# Fitting a helical minibinder to ATP synthase subunit delta

The target was ATP synthase subunit delta, or possibly one domain of it, from a bacterium of the candidate phyla. Its binding site was a helical surface with a hydrophobic center and a charged rim.

Target sequence: MRAQEGTARRYAKALHSAAVEAGIGEAAGRELEALGQLLEANSEARAVLERPWIKPLERRAVAEDLAGRAGAGPLVRKFAGLLAERRRIDHLPAMVTAYRDLVDAELGRVRAQVRTSISLTDGEKSQLANRLQAAVGKQVILEETTDPHLLGGFVAQVGSLILDGSLDGQLARLRERLVRG

Starting 71-residue binder: EESLEEALRILIDFFEENDDDDEAIFKAALEKYKNDPRFLRVTYIFFMMGGDDPEEAERAREEFRRALENL

The predicted pose of the binder on its target:
Amino acid sequence: MRAQEGTARRYAKALHSAAVEAGIGEAAGRELEALGQLLEANSEARAVLERPWIKPLERRAVAEDLAGRAGAGPLVRKFAGLLAERRRIDHLPAMVTAYRDLVDAELGRVRAQVRTSISLTDGEKSQLANRLQAAVGKQVILEETTDPHLLGGFVAQVGSLILDGSLDGQLARLRERLVRG
Amino acid sequence: EESLEEALRILIDFFEENDDDDEAIFKAALEKYKNDPRFLRVTYIFFMMGGDDPEEAERAREEFRRALENL
């Protein structure tokens, strides 16, 4: 609660405002994500940025170099340096998520959580995304997870909207009709 | 350009918990870049998008408008 959940969003908002003006809104998001992945995979580099005796300008220089190694351009490299200088590198995963949400909102996109019994084919994913898009009026990106407790089919959720194409749902609807009788 | 990177720096400095010095630096930047539409657009977009609290967002937008009027 006191972690200042808004801090990560405000940093992401600042980067997004500048990146959109530069015409690199989506690209900056991929660059920021790549930096996050590099730091996650390299605990020694992350530890250097978090050591209390490393001076602010030294932290900044290290972070800018790491962002460059991750393939980031000048804007994202500057952002990384500012994060390190202000000891905000530990918030980077939350910033990546917040930035993605800003890009999605700008592009009229929403993410749908899809639980399946078996991984969907690319064709099945396209059909599901199309049906969800028709229902919500926005472009839909599927985030699929496998749920071994499903008898078959899928359950998709976008916010409060649930589309239940599972065998569990079909059996429940059949049972309901039998009770009514 | 460098003006977009400077806008990023200044916006981050502005919303951190520093006092009048950060606001004065932001106002000076607005005056320096008042003829740079990219800088003005970035700062406008940032401040005019709402925050978590609608009343805080409206106060921030009013503060931004006053800063622009003093240019």
């Amino acid at each position: 609660m006191r972690a200042q959940e808004g801090t990560a969003r405000r940093y992401a908002k600042a980067l997004h405002s500048a990146a959109v003006e530069a015409g690199i809104g989506e690209a900056a998001g991929r660059e920021l994500e790549a930096l996050g992945q590099l730091l996650e995979a390299n605990s020694e580099a992350r530890a250097v940025l978090e050591r209390p005796w490393i001076k602010p300008l030294e932290r900044r220089a290290v972070a800018e170099d790491l962002a460059g190694r991750a393939g980031a351009g000048p804007l994202v490299r500057k952002f990384a340096g500012l994060l390190a200088e202000r000891r905000r590198i530990d918030h980077l995963p939350a910033m990546v998520t917040a930035y993605r949400d800003l890009v999605d909102a700008e592009l009229g996109r929403v993410r749908a959580q899809v639980r399946t019994s078996i991984s969907l084919t690319d064709g099945e994913k396209s059909q599901l995304a199309n049906r969800l898009q028709a229902a919500v009026g926005k472009q839909v990106i599927l985030e699929e997870t496998t749920d071994p407790h499903l008898l078959g089919g899928f359950v998709a959720q976008v916010g409060s909207l649930i589309l239940d194409g599972s065998l569990d749902g079909q059996l429940a609807r059949l049972r309901e009709r039998l009770v009514r009788g | 350009e460098e003006s977009l990177e400077e806008a990023l720096r200044i916006l981050i400095d502005f919303f951190e918990e520093n006092d009048d010095d950060d606001e004065a630096i932001f106002k000076a930047a607005l005056e320096k870049y008042k003829n740079d539409p990219r800088f003005l657009r970035v700062t406008y977009i940032f401040f005019m998008m709402g925050g978590d609290d609608p009343e805080e967002a409206e106060r921030a937008r009013e503060e931004f408008r006053r800063a622009l009027e003093n240019l």

On binder helix 1, Leu8 and Ile12 covered a patch formed by target Tyr11, Ala14, Leu15, Phe79 and Leu82, while Asp13 and Glu16 faced the basic edge at target Arg86 and Arg88. Binder helix 3 ran alongside target Lys13 to Glu21.

All structures and binding effects described here were computed, not measured. Each mutant was built from and compared with the working design, the best binder up to that point. Residues belong to the binder unless assigned to the target.

## The paired contact helices

The mutant p.Leu4Ile + p.Leu8Lys + p.Glu16Arg was predicted to impair binding. It could not be placed reliably on the target. Lys8 probably brought a charge into the hydrophobic patch, while Arg16 reversed the charge that had paired with target Arg86 and Arg88.

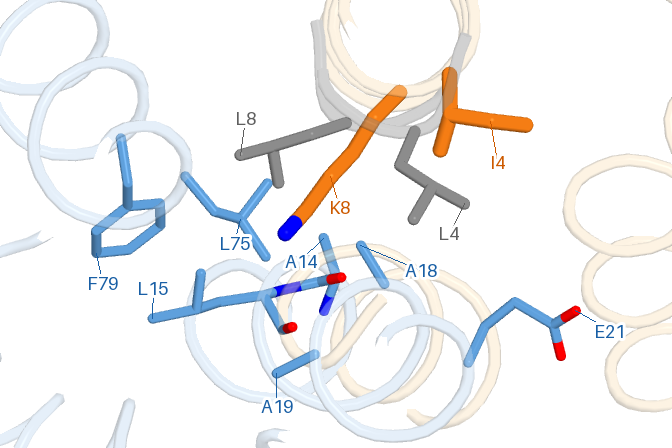
p.Leu8Lys and p.Leu4Ile overlaid on the earlier pose near target Leu15, Glu21 and Phe79, with old side chains gray, new ones orange and target residues blue. Dashes in these pictures mark polar contacts in a single prediction; the text goes by what most predictions agree on, which may be fewer bonds.

For p.Leu4Trp + p.Phe46Ser, predicted affinity was lower, and no dependable pose emerged. Leu4 had rested against target Glu21 and Ala22, and Phe46 against target Lys13 and Ala14. Added bulk at one position or the missing ring at the other may have been responsible.

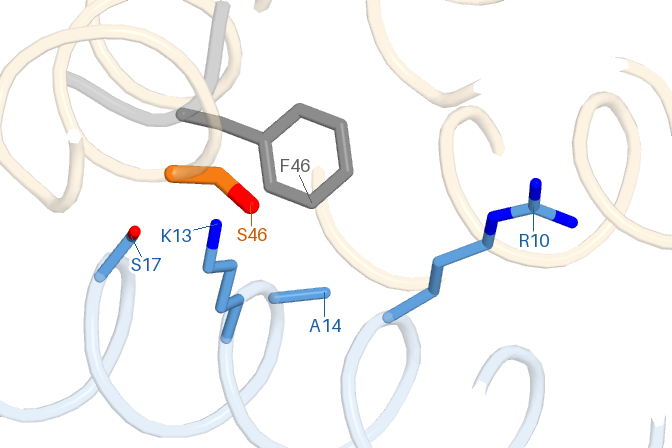
p.Phe46Ser beside target Lys13, Ala14 and Ser17.

With p.Arg38Thr + p.Phe46Tyr, the modelled interface improved greatly, and this became the working design. Tyr46 preserved phenylalanine's packing and backbone hydrogen bond to target Lys13, adding one to target Ser17. Met49 gained contact with target Leu102, while Thr38 gave up a marginal contact with target Glu21. A ring with a polar tip plausibly suited this partly polar surface, although neither mutation was tested alone.

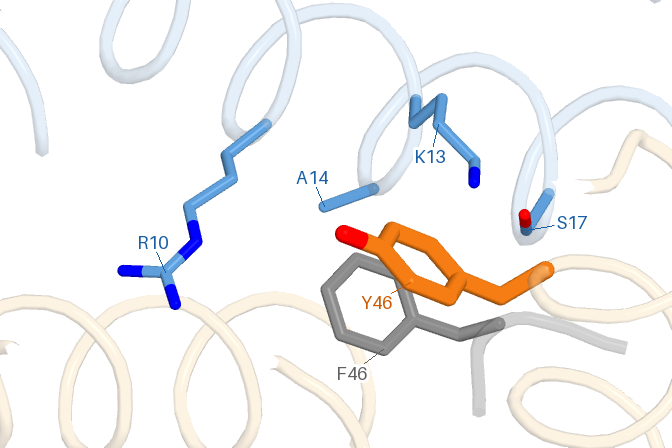
p.Phe46Tyr beside target Lys13, Ala14 and Ser17.

The predicted effect of p.Glu16Asp + p.Ile45Arg was negative. Asp16 formed a salt bridge with target Arg86 instead of Arg88 and lost the hydrogen bond to target Tyr11. Arg45 still lay against target Ser17 and Val20 but exchanged packing for a salt bridge at target Glu21. The new charge pairs apparently did not repay the losses.

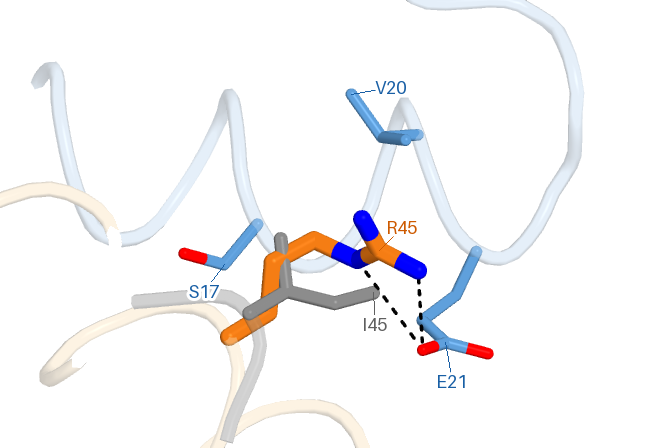
p.Ile45Arg facing target Ser17, Val20 and Glu21.

By the model, p.Glu16Met + p.Asp22Gly was far less likely to bind. Met16 touched target Tyr11 but lost the hydrogen bond to it and the salt bridge to target Arg88. On helix 2, Gly22 surrendered a salt bridge to target Arg10, and elsewhere Met49 left target Leu102. Removing acids opposite a basic rim was the likely cost.

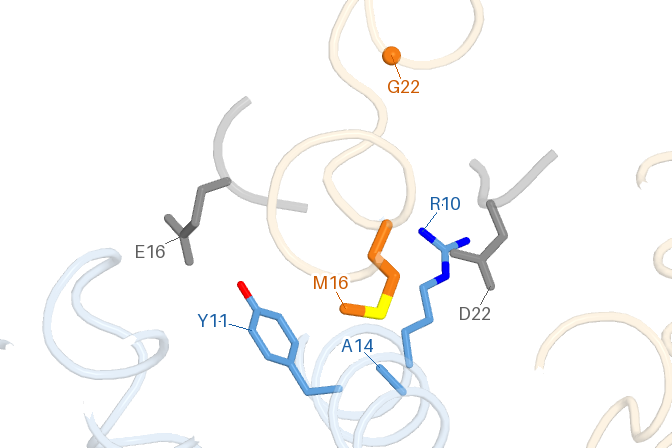
p.Glu16Met and p.Asp22Gly near target Arg10 and Tyr11, with the old binder overlaid on the new pose.

The mutations p.Leu4Met + p.Gly50Gln lowered predicted affinity sharply. Met4 retained contact with target Glu21 but not Ala22. Both loop position 50 and Tyr46 lost their backbone hydrogen bonds to target Lys13, suggesting that glycine had allowed a close approach that glutamine could not.

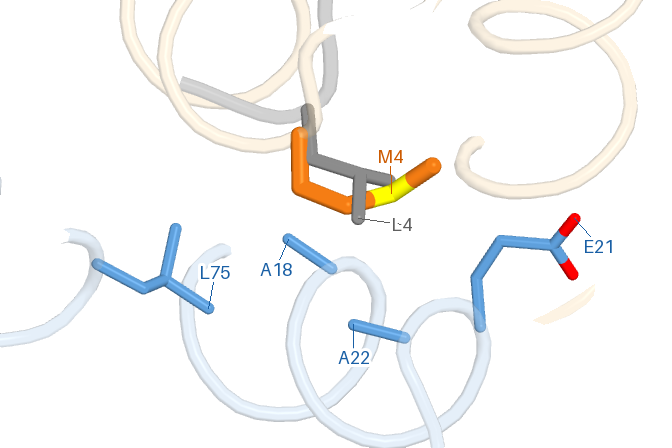
p.Leu4Met near target Glu21, Ala22 and Leu75.

## The hydrophobic center and its borders

The combination p.Glu2Val + p.Ile12Leu + p.Glu16Asp was predicted to improve binding and was carried forward. Position 2 remained without a stable target contact. Leu12 kept isoleucine's contacts with target Tyr11, Phe79 and Leu82 but not Arg86. Asp16 held target Tyr11 and Arg88 as glutamate had, and added a salt bridge to target Arg86. Asp19 gained a backbone hydrogen bond to target Arg10, while Glu5 left target Pro74. Since Asp16 had fared differently alongside Arg45, its value seemed to depend on the accompanying residues.

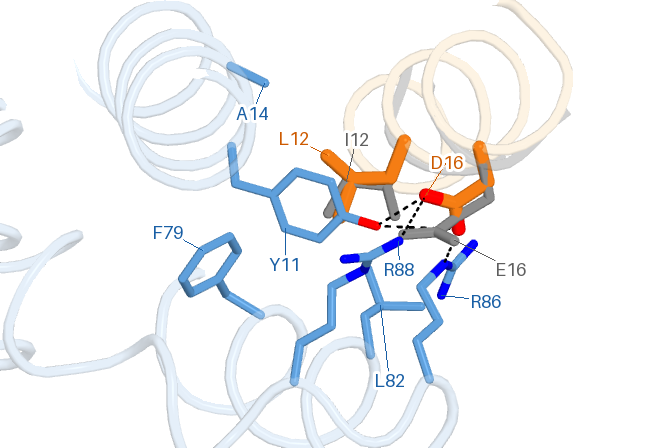
p.Ile12Leu and p.Glu16Asp among target Tyr11, Phe79, Arg86 and Arg88.

With p.Glu5Val + p.Val42Phe + p.Ile45Ser, the modelled interface deteriorated badly. Val5 no longer reached target Leu75, Phe42 traded target Glu21 for Ala14, and Ser45 lost target Val20 and Glu21. The backbone bond to target Arg10 passed from Asp19 to Asp20. Enlarging one helix 3 side chain while shrinking its neighbor may have spoiled the fit.

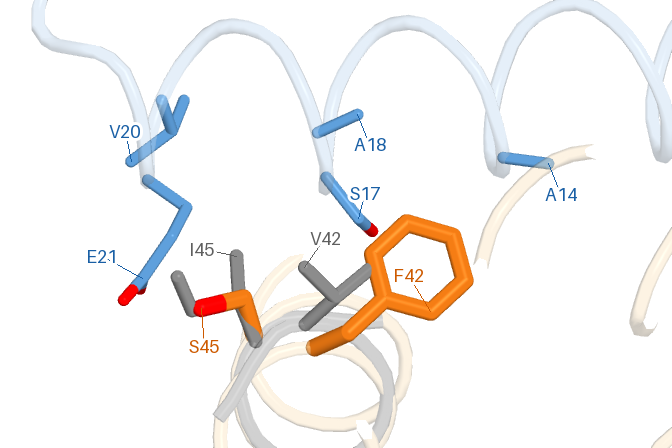
p.Val42Phe and p.Ile45Ser opposite target Ser17, Ala18, Val20 and Glu21.

The pair p.Arg9Tyr + p.Asp13Ala had a strongly negative predicted effect, leaving the binder's placement uncertain. Arg9 had leaned on target Leu82, and Asp13 had made a salt bridge with target Arg86. Alanine's inability to supply that charge probably contributed.

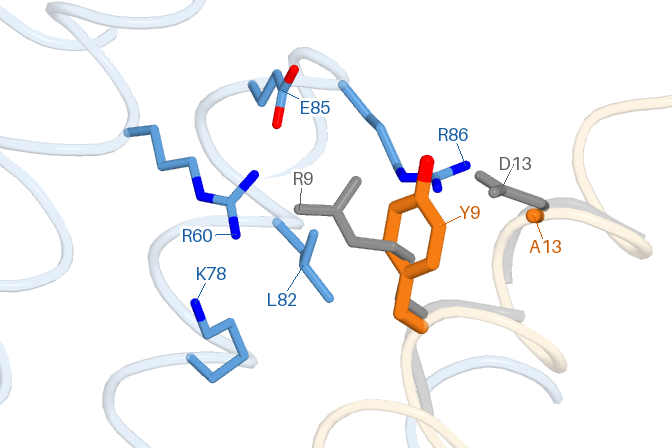
p.Arg9Tyr and p.Asp13Ala near target Leu82 and Arg86.

Predicted affinity was much lower for p.Leu12Ala + p.Asp16Tyr + p.Ile45Leu, which yielded no trustworthy complex. Alanine presumably underfilled the space beside target Phe79, and tyrosine removed the acid facing target Arg86 and Arg88. Any effect of reshaping Ile45, previously against target Val20, could not be separated.

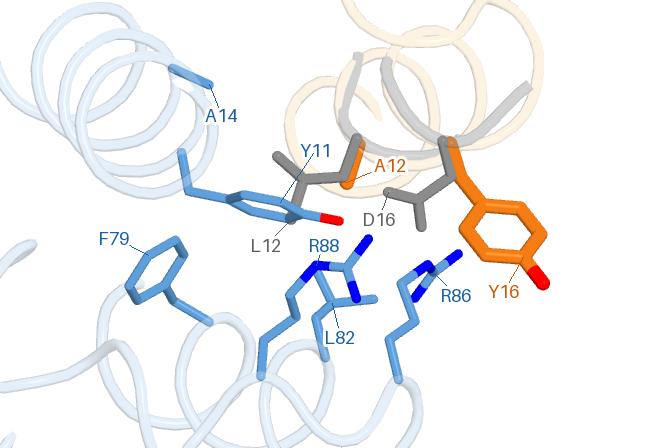
p.Leu12Ala and p.Asp16Tyr with target Tyr11, Phe79, Arg86 and Arg88.

The mutant p.Leu11Phe + p.Met49Glu was less likely to bind, by the model. Position 11 touched target Ala14 either way. Met49 had lain against target His16, Leu102 and Glu106, whereas Glu49 made a hydrogen bond to target His16 and a backbone one to target Lys13. These bonds seemed a poor exchange for methionine's packing.

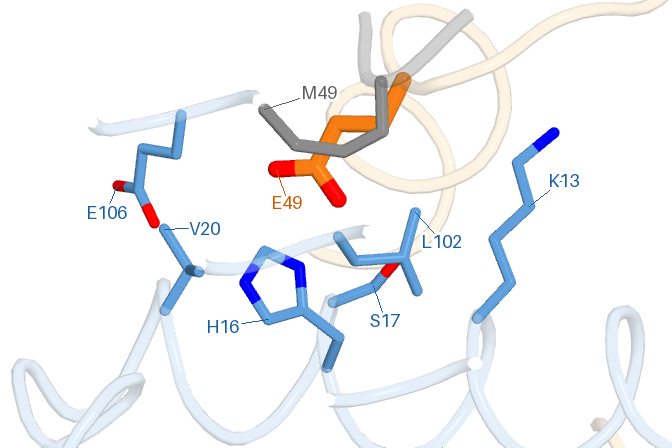
p.Met49Glu among target Lys13, His16, Leu102 and Glu106.

Introducing p.Leu4Phe + p.Leu12Arg was predicted to impair binding severely. No reliable arrangement was found. Arginine probably could not bury its charge where leucine had met target Tyr11, Phe79 and Leu82, and Phe4 may have crowded target Glu21 and Ala22.

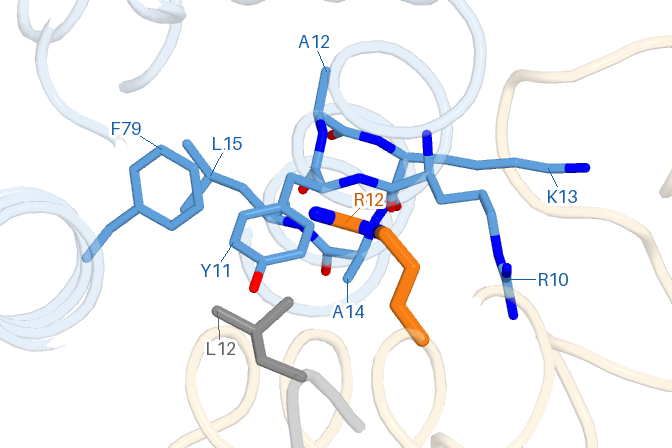
p.Leu12Arg overlaid on the earlier pose near target Tyr11, Leu15 and Phe79.

For p.Glu6Leu + p.Leu8Gly, the predicted effect was strongly negative and the pose unresolved. Glu6 had made no lasting target contact, making Gly8 the likelier cause. Glycine removed the side chain covering target Ala14, Leu15, Phe79 and Leu82, and may also have loosened the helix.

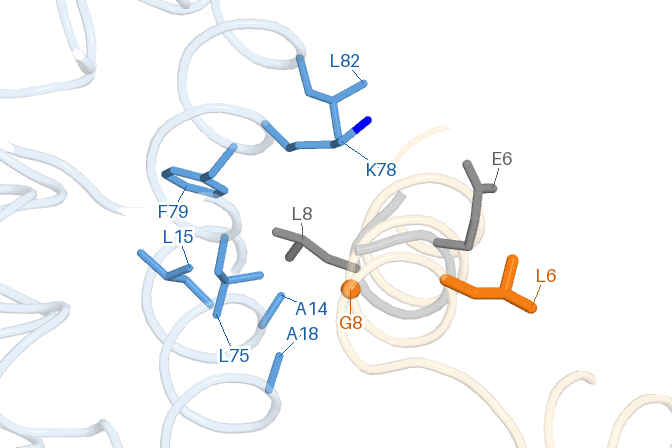
p.Leu8Gly and p.Glu6Leu with target Leu15, Phe79 and Leu82.

The model rated p.Leu8Phe + p.Asp16Asn far less likely to bind and could not position it with confidence. Phenylalanine may have been too large for leucine's place beside target Phe79. Asparagine kept aspartate's size but lacked the charge for target Arg86 and Arg88.

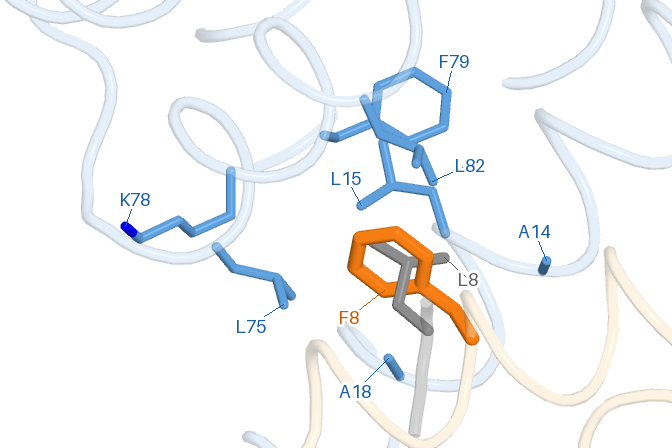
p.Leu8Phe among target Ala14, Leu15, Phe79 and Leu82.

## The loops and the periphery

With p.Lys27Glu + p.Thr43Ser, predicted affinity was higher, and both mutations entered the working design. Neither position, on helices 2 and 3 respectively, contacted the target consistently before or after. Met49 gained target Ala105, and Asp20 replaced Asp19 in the backbone bond to target Arg10. The contacts did not clearly explain the gain, which may have been indirect.

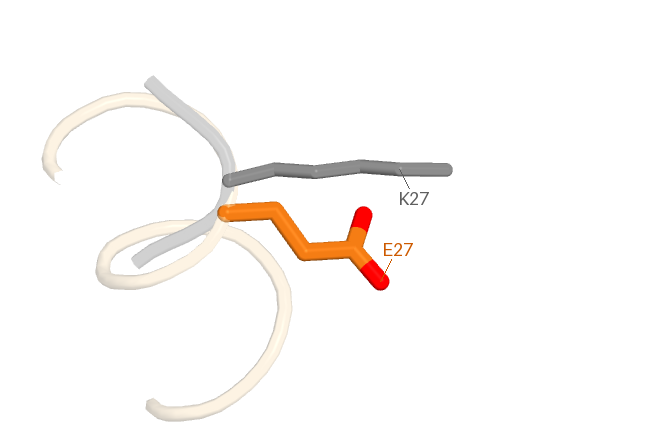
p.Lys27Glu, with no target residue near enough to draw.

The modelled interface deteriorated greatly with p.Asp13Tyr + p.Asn18Ile + p.Asp20Arg, and no convincing pose remained. Asp13 had paired with target Arg86, while in the loop Asn18 had grazed target Arg10 and Asp20 had bonded to it. Removing acids and adding arginine probably made this region a poorer match for the basic rim.

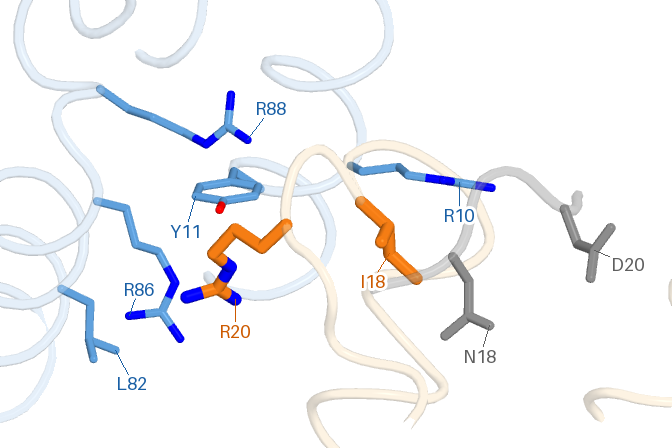
p.Asp20Arg and p.Asn18Ile overlaid on the earlier pose with target Arg10, Tyr11 and Arg86.

The mutations p.Arg41Lys + p.Gly51His were predicted to impair binding markedly. Lys41 still touched target Glu21 but lost arginine's salt bridge, and loop position 51 still only brushed target Lys13. Met49 left target Leu102, Phe15 gained target Ala14, and the bond to target Arg10 returned to Asp19. Arginine's reach or glycine's flexibility may have mattered.

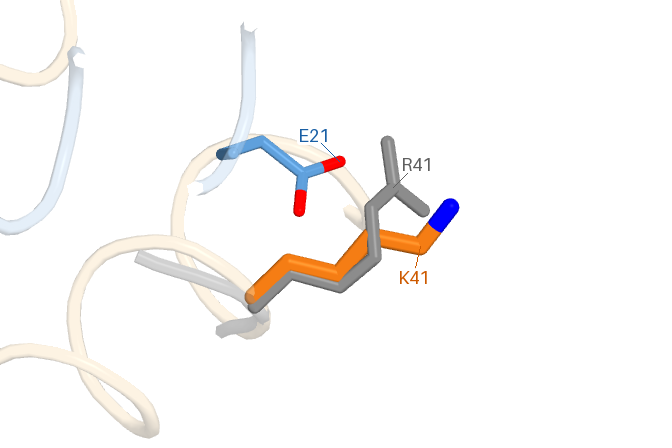
p.Arg41Lys opposite target Glu21.

For p.Leu4Tyr + p.Asp16Tyr + p.Asp22Glu, predicted affinity was far lower, with no well-defined complex. Tyr16 could not replace the salt bridges to target Arg86 and Arg88. Extra bulk beside target Ala22 and a longer acid opposite target Arg10 may have added to the cost.

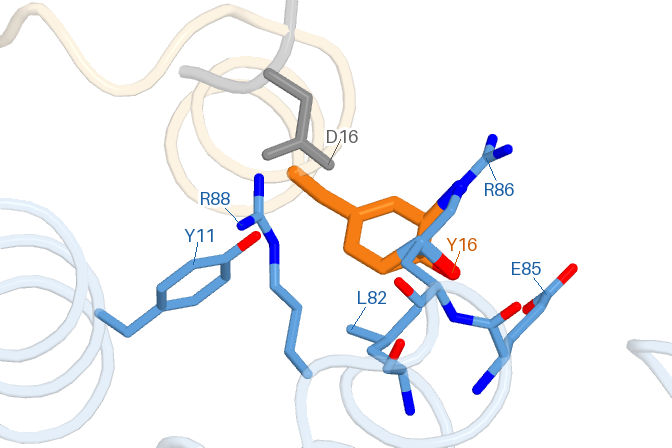
p.Asp16Tyr near target Tyr11, Arg86 and Arg88.

## The whole interface

The best design carried p.Glu2Val + p.Ile12Leu + p.Glu16Asp + p.Lys27Glu + p.Arg38Thr + p.Thr43Ser + p.Phe46Tyr. Its interface was modelled with confidence, and its predicted binding was far better than that of the starting binder.

Final sequence: EVSLEEALRILLDFFDENDDDDEAIFEAALEKYKNDPTFLRVSYIYFMMGGDDPEEAERAREEFRRALENL

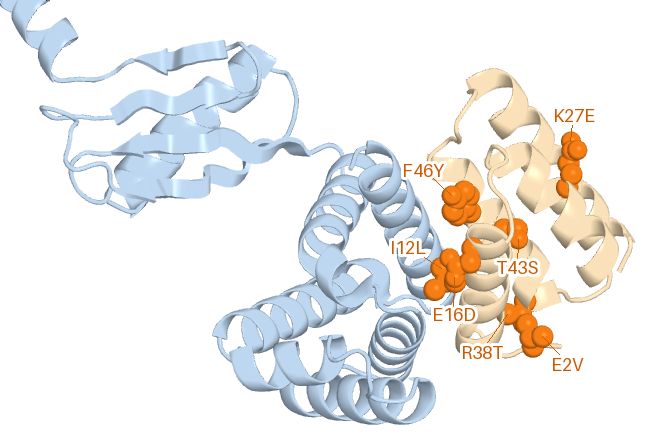
The final complex, with the target pale blue, the binder pale orange and side chains that differ from the start as orange spheres.

Because mutations came in groups, the preferences of single positions remained inferences. The predictions favored leucines at binder positions 8 and 12 over the hydrophobic center, with Leu4 at its edge, and aspartates at 13, 16 and 22 facing target Arg86, Arg88 and Arg10. Along helix 3, they favored Arg41 opposite target Glu21, aliphatic side chains at 42 and 45, Tyr46 beside target Lys13 and Ser17, and Met49 reaching target Leu102, followed by loop glycines. They argued against charging or shrinking the central leucines, putting aromatic bulk at positions 4, 8 or 42, and stripping the acids that faced the target's arginines.